Reading a minibinder's interface with RsmD

The starting design is a helical minibinder of 63 residues that rests its first helix, third helix and C-terminal tail against the bacterial 16S rRNA (guanine(966)-N(2))-methyltransferase RsmD. All structures and outcomes here are computed predictions about the interface, not measurements.

Target sequence: MRIISGLAGGISLSVPKGEVRPTTDRVREALFSILHPLIKHADVLDLFTGSGAFGLEALSRGARTARMVDASRSSCITVKANLSKTGLEGGTVIQGDAVQFVKRELTAGRKYDVVFADPPYCKGPLDRDFVVELVEAGAAGLLKDEGVFIAEVQEGWGTGSEGSADFDGLRLVDTRRYGKNMLLFYRLPEK

Starting design: MSRASRRERRRERRRRALARVYFEVFAQLKRNPGLSDAEHRAMLRPRFIEEEVDEILRAYYRR

Co-folded model of the target and the binder:
């Protein structure tokens, strides 16, 4: 796994012990091609950051800040090491639960140009659906007017009823498929 | 203000303008899926400079 482009392009990233599905370079390249006009000078929130691959790529491509959140101590140690190795500025590593972090950010009044969430997948009916939980916690309130909330989900997510990917306060503006995974792009409703 | 600073500020304004409408443009292209590359470019040229047209279509055709 490596940073693909920008100030730290080509630098290898360490992967946290026990990470099950690291995002591929191919998927990350496609994602940042789509995000290209949005990333320069952006404030970025990377929920479930893992190795920091998304947040660090954003910084390498000229994002102003990236807050990289993970509940795992192992992930946070890895992201700090990767941040140091890259020499990128503007990165902050935060150990915490993503849903609680969203609530805390809302109270602080903090807003972002890009919010990315790549949570553990729902594998059974009793598993948590973190995308739903983040939205219910108020993730839309973290977006600047032109901001984008991006969720990575498994193929078939939200098929229990047609249009179940719709949320009050967020507008689904694009969907991209990559194998058995999807990227969902949300913006605020137009005013 | 220097010439380089003015050029950078203009690029920034165009980037922000593109970012504002980016996903609307993808939706427009999706409504016309049978068009050739030349026809897609013709749809975009009235609004966008050639560099932006290239960027939009590169991102649109990715997967």
């Amino acid at each position: 796994m490596r940073i693909i482009s920008g100030l730290a392009g080509g630098i290898s990233l360490s992967v946290p012990k026990g990470e099950v599905r690291p995002t591929t370079d191919r998927v990350r390249e496609a994602l940042f091609s789509i995000l290209h006009p949005l990333i320069k000078h952006a404030d970025v929130l990377d929920l479930f950051t893992g190795s920091g691959a998304f947040g660090l790529e954003a910084l390498s491509r000229g994002a102003r800040t990236a807050r990289m959140v993970d509940a795992s101590r192992s992930s946070c140690i890895t992201v700090k090491a990767n941040l140091s190795k890259t020499g990128l500025e503007g990165g902050t590593v935060i150990q915490g639960d993503a849903v609680q972090f969203v609530k805390r950010e809302l109270t602080a009044g903090r807003k972002y140009d890009v919010v990315f969430a790549d949570p553990p997948y729902c594998k059974g009916p009793l598993d948590r659906d973190f995308v739903v939980e983040l939205v219910e916690a108020g993730a839309a309130g973290l977006l600047k007017d032109e901001g984008v909330f991006i969720a990575e989900v498994q193929e078939g997510w939200g098929t229990g009823s047609e249009g179940s990917a719709d949320f009050d306060g967020l507008r689904l503006v694009d969907t991209r498929r990559y194998g058995k995974n999807m990227l969902l792009f949300y913006r605020l409703p137009e005013k | 203000m220097s010439r380089a600073s003015r050029r950078e500020r203009r690029r920034e304004r165009r980037r922000r303008a593109l970012a504002r409408v980016y996903f609307e443009v993808f939706a427009q292209l999706k409504r016309n899926p049978g068009l050739s590359d030349a026809e897609h470019r013709a749809m975009l040229r009235p609004r966008f400079i050639e560099e932006e047209v290239d960027e939009i279509l590169r991102a649109y055709y990715r997967r």

From the binder's first helix, Arg15, Leu18, Ala19 and Tyr22 gather around target Pro37, while Phe23 reaches toward the target's strands. The third helix and tail lie along the target helix that carries Ala30, Ile34 and His36.

Q: Does the R63F candidate gain or lose predicted affinity compared with the starting design?

A: It is predicted to gain affinity, and becomes the current lead. Arg63, the binder's last residue, sits near the like charge of target Arg26. Phe63 instead nestles among target Val27, Ala30, Leu31, Ile34, Arg176, Tyr178 and Leu183. The replacement probably both relieves repulsion and fills a largely hydrophobic pocket.

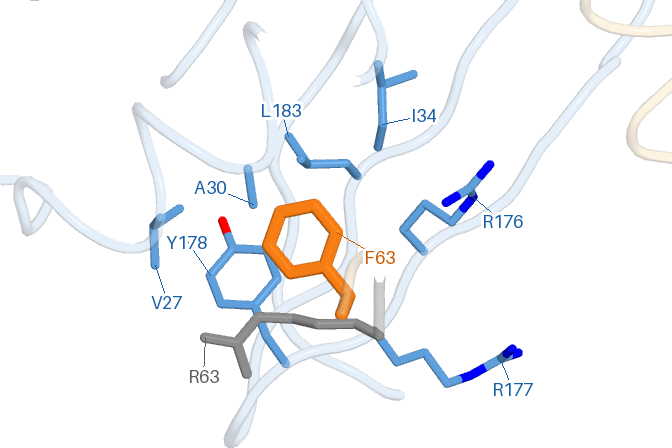
R63F is shown with the old side chain gray, the new one orange and target residues blue, including Val27, Ile34, Tyr178 and Leu183. In every panel, a dashed line is a polar contact in that particular model; the text goes by what most predictions agree on, which may be fewer bonds.

Q: What would you expect R15A to do to binding strength, if anything?

A: Probably weaken it, so Arg15 stays. This first-helix arginine lies against target Pro37 and hydrogen bonds to its backbone. Alanine only grazes the proline and has no side-chain donor, which likely explains the loss.

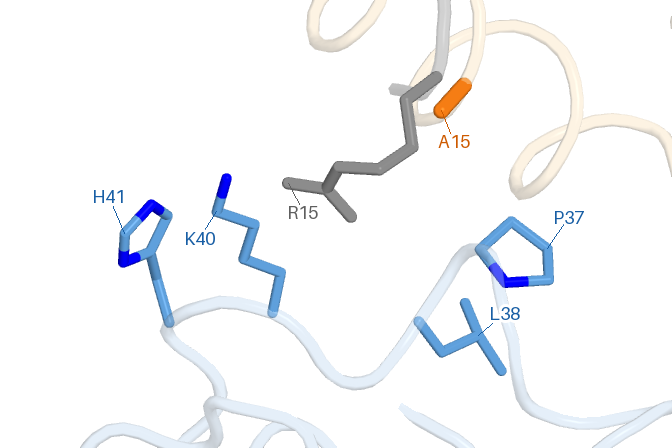
R15A is shown beside target Pro37, Leu38, Lys40 and His41.

Q: Would I regret ordering K30E+Y60H+R62L, as far as binding goes?

A: Probably; predicted binding is far worse, with no reliable bound pose. In the current lead, binder Lys30 forms a salt bridge with target Asp174, while Tyr60 and Arg62 make backbone hydrogen bonds with target Arg176. Glutamate at 30 could repel Asp174, but the three replacements cannot be judged separately.

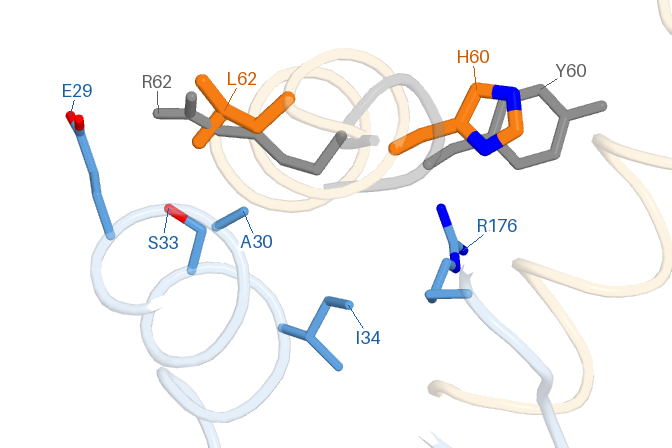
R62L and Y60H are shown with target Glu29, Ala30, Ser33, Ile34 and Arg176.

Q: Does A19D gain or lose affinity relative to the current lead?

A: It loses a great deal of predicted affinity, and its placement becomes uncertain. Binder Ala19 sits against target Pro37 and makes a backbone hydrogen bond with target Arg187. Aspartate would press a charge against a nonpolar surface, where shedding water is presumably costly.

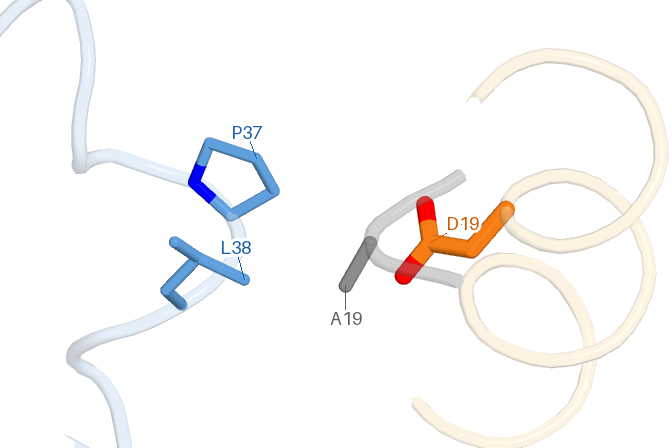
A19D is laid onto the earlier design's pose, next to target Pro37 and Leu38.

Q: How would you expect Y22P+F23W+E50P to affect binding?

A: It is predicted to weaken binding severely, leaving no dependable pose. Binder Tyr22 covers target Ile34 and Pro37, Phe23 lies on a patch including target Val148, Val173 and Phe185, and Glu50 has no steady target contact. Prolines could disrupt the first and third helices, and tryptophan may be too bulky, but no single cause is isolated.

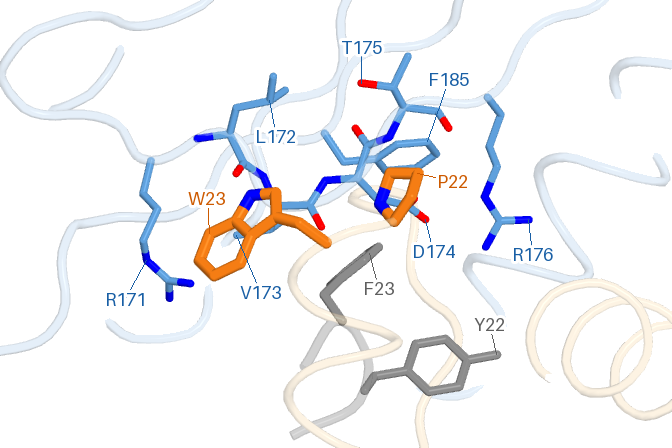
F23W and Y22P are laid onto the earlier design's pose, near target Val173, Asp174 and Phe185.

Q: Is F26Y a replacement I'd regret ordering?

A: Probably; modelled binding gets much worse, and the candidate cannot be placed with confidence. Phe26, in the binder's first helix, only brushes target Ile34, Asp174 and Arg176. Those light contacts do not explain why one added hydroxyl costs so much.

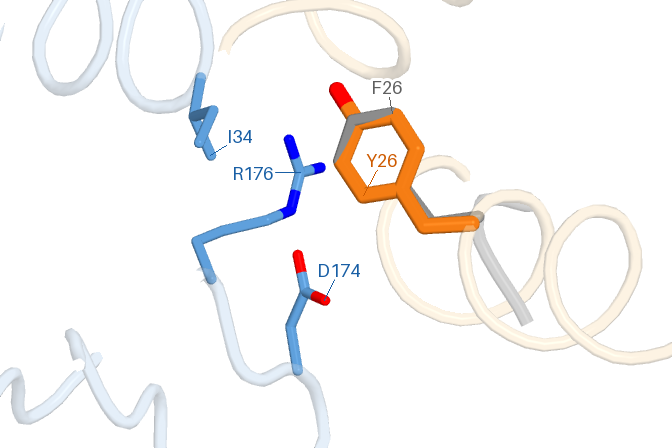
F26Y is shown with target Ile34, Asp174 and Arg176.

Q: Does affinity rise or fall with F63A?

A: Predicted affinity falls sharply. Where the binder's Phe63 fills the pocket between target helix and strands, alanine merely skims target Arg26 and Tyr178. Some first-helix contacts with target Pro37 and Ile34 also disappear. This suggests that the ring's packing matters beyond the removal of the original positive charge.

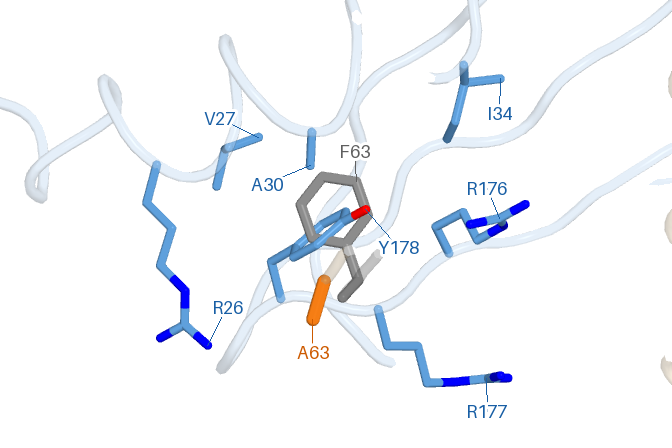
F63A is shown among target Arg26, Val27, Ala30, Ile34 and Tyr178.

Q: What, if anything, should A19Y do to the strength of binding?

A: Probably weaken it. Tyrosine touches target Pro37, Leu38 and Glu146, but the backbone hydrogen bond that Ala19 makes with target Arg187 is gone. Binder Arg15 and Tyr22 also lose their hydrogen bonds to the target backbone. The large ring seems to make its contacts at its neighbours' expense.

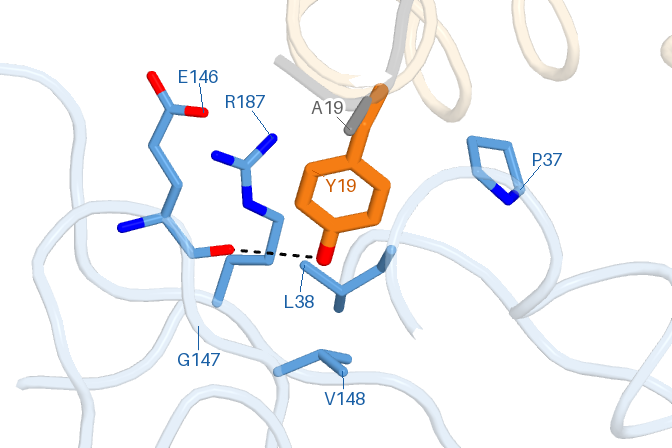
A19Y is shown with target Pro37, Leu38, Glu146 and Arg187.

Q: Would I be sorry to have ordered L18Y?

A: Not really; predicted binding is about the same, and the current lead keeps Leu18. Either side chain rests on target Pro37, while small contact gains and losses occur elsewhere. The larger ring apparently adds little to what leucine supplies.

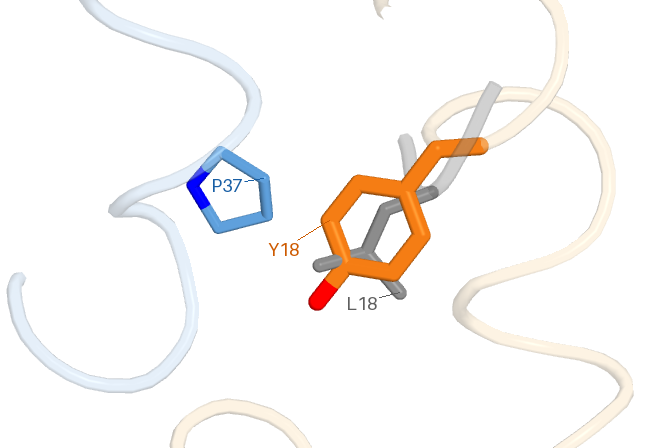
L18Y is shown beside target Pro37.

Q: Does the R62A candidate gain or lose affinity for the target?

A: It gains predicted affinity and becomes the current lead, carrying Phe63 with it. In the binder's tail, alanine gives up arginine's contact with target Ser33 but keeps the packing on Ala30 and Ile34 and the backbone hydrogen bond with Arg176. A small nonpolar group may do the useful work without the cost of confining a long, charged chain.

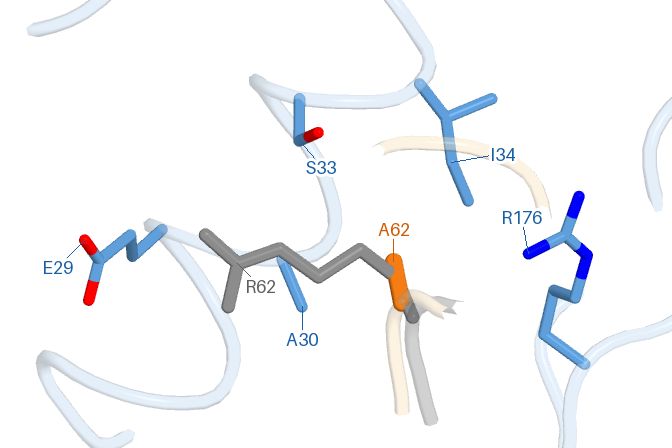
R62A is shown with target Glu29, Ala30, Ser33, Ile34 and Arg176.

Q: What effect on binding would you expect from A19E?

A: Probably a severe weakening; no trustworthy pose emerges. Binder Ala19 now lies against both target Pro37 and Leu38. Glutamate fares like aspartate despite its longer reach, and together with the tyrosine result this suggests a tight spot that suits a small, uncharged residue.

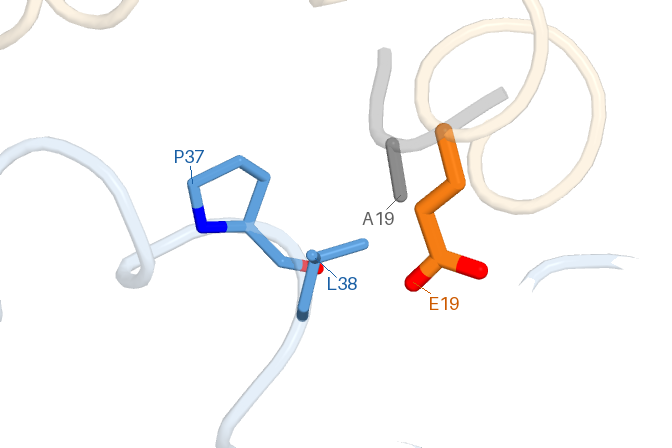
A19E is shown next to target Pro37 and Leu38.

Q: Binding-wise, would I regret Y22F?

A: Not really; computed binding is essentially unchanged, and Tyr22 stays in the current lead. Phenylalanine preserves the packing on target Ile34 and Pro37 but drops the hydrogen bond to the backbone of Ser33. That bond therefore appears to contribute little.

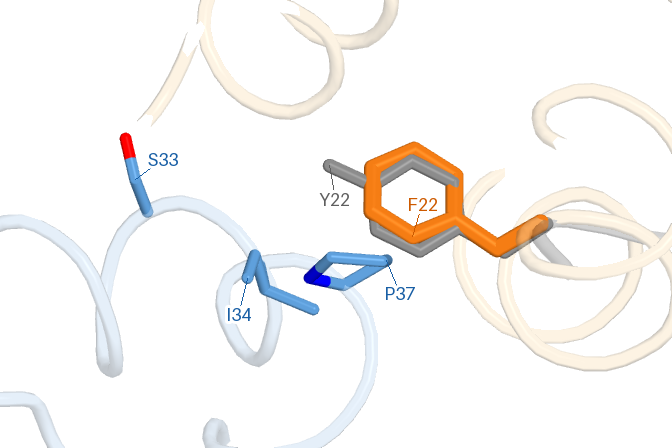
Y22F is shown with target Ser33, Ile34 and Pro37.

Q: Compared with the current lead, does F23M gain or lose affinity?

A: It is predicted to lose heavily, with no convincing bound arrangement. Binder Phe23 spans target Ile34, Val148, Val173, Asp174, Phe185 and Arg187. Methionine is also hydrophobic, so the patch seems to need the broad, rigid shape of the ring as well.

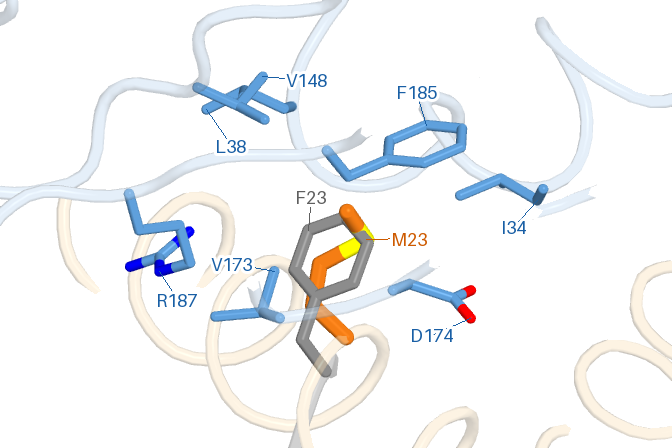
F23M is shown among target Ile34, Leu38, Val148, Val173 and Phe185.

Q: What would you expect E55A to do to binding?

A: Probably nothing, and the current lead stands. Glu55, in the binder's third helix, leans on target His36 and hydrogen bonds to it, whereas alanine hardly reaches it. The glutamate's interaction may only just repay the cost of drawing a charge partly out of water.

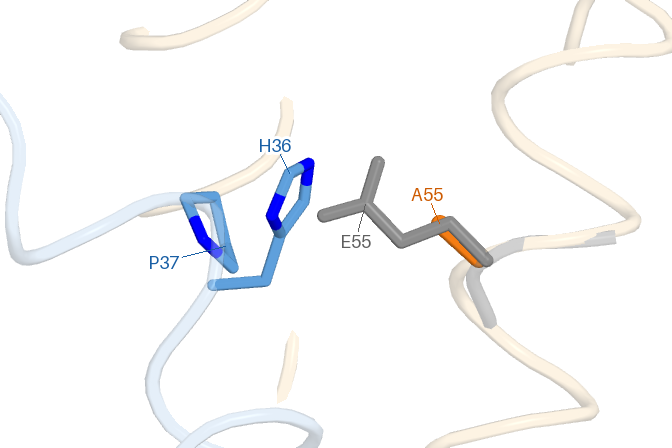
E55A is shown beside target His36 and Pro37.

Q: Is E55I something I'd regret ordering?

A: No, it improves predicted binding and joins Ala62 and Phe63 in the current lead. Isoleucine packs against target His36 without glutamate's hydrogen bond. Since alanine is neutral here, the benefit plausibly comes from nonpolar bulk against the histidine ring, although first-helix contacts also shift.

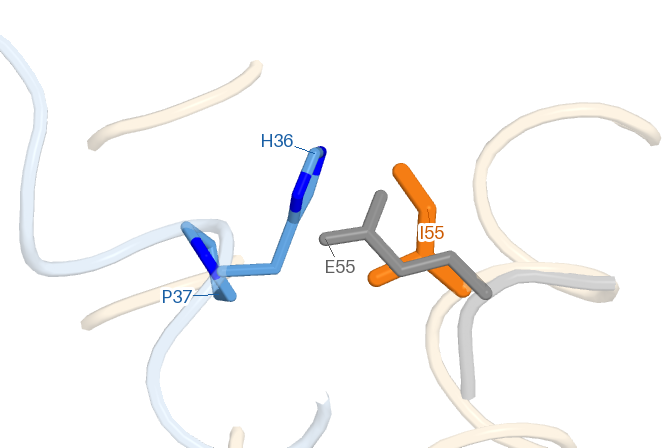
E55I is shown beside target His36 and Pro37.

Q: Does Y22E+F23Y+K30Q raise or lower affinity?

A: It lowers predicted affinity greatly, and the pose is left unresolved. On the binder, Glu22 puts a charge where a ring covers target Ile34 and Pro37, Tyr23 brings a hydroxyl to a mostly nonpolar patch, and Gln30 cannot keep the salt bridge with target Asp174. Any of these could contribute.

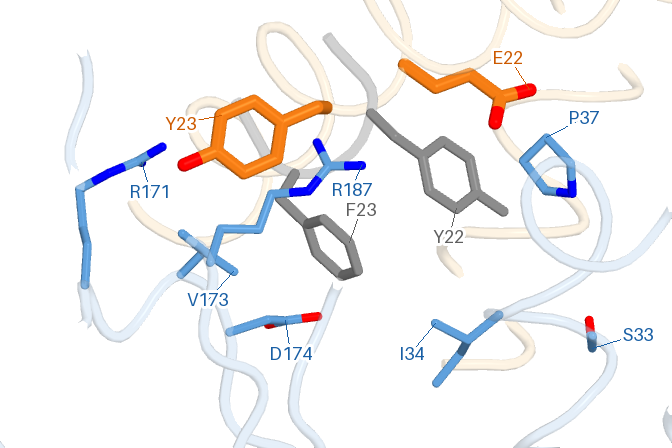
F23Y and Y22E are laid onto the earlier design's pose, near target Ile34, Pro37, Val173 and Asp174.

Q: What would you expect E8Y+R20K+Y22M to do to binding strength?

A: Probably strengthen it, and this candidate becomes the current lead. All three replacements lie in the first helix. Glu8 scarcely meets target Lys40, whereas Tyr8 hydrogen bonds to target His41. Lys20 keeps arginine's contacts with target Glu146 and Arg187. Met22 stays on target Pro37 but loses tyrosine's contacts with Ile34. The new hydrogen bond may help, but the gain can only be assigned to the set.

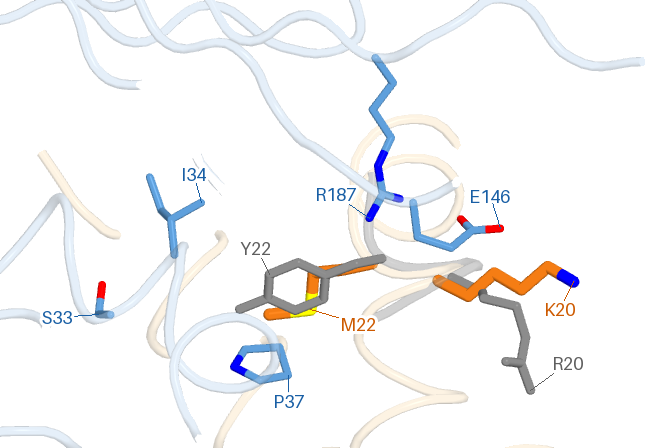
Y22M and R20K are shown with target Ser33, Ile34, Pro37, Glu146 and Arg187.

The best design overall is this last candidate, which carries E8Y+R20K+Y22M+E55I+R62A+R63F. It has a confidently modelled interface and is predicted to bind far better than the start.

Final design: MSRASRRYRRRERRRRALAKVMFEVFAQLKRNPGLSDAEHRAMLRPRFIEEEVDIILRAYYAF

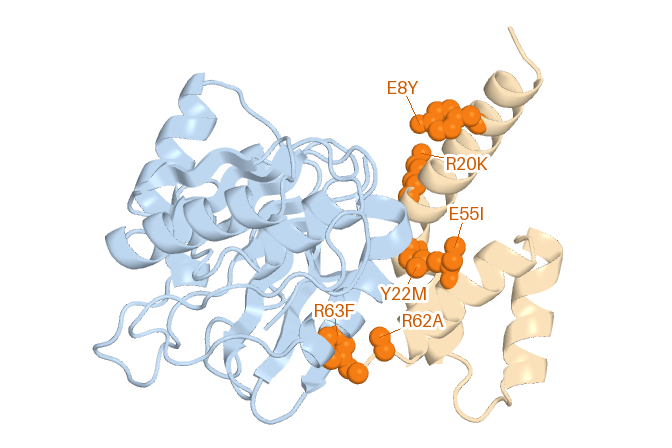
The whole final complex is shown with the target pale blue, the binder pale orange and the side chains that differ from the start as orange spheres.

Against RsmD, the predictions favor a binder anchored by two phenylalanines. Phe63 fills the pocket lined by target Val27, Leu31, Tyr178 and Leu183, and Phe23 covers the strand surface around target Val173 and Phe185. Near target Pro37, they favor a small alanine at binder position 19 and an arginine at 15 that can reach the target backbone. Binder positions 18 and 22 are more tolerant, accepting leucine or tyrosine at 18, and tyrosine, phenylalanine or, alongside Tyr8 and Lys20, methionine at 22.

Toward the binder's C-terminus, the predictions prefer isoleucine at 55 against target His36, and alanine over arginine at 62. Keeping binder Lys30 paired with target Asp174 looks prudent, though it is never replaced alone. The predictions argue against acidic or bulky residues at 19, giving up either anchoring ring, adding a hydroxyl to Phe26 and, less certainly, putting prolines inside the binder's helices.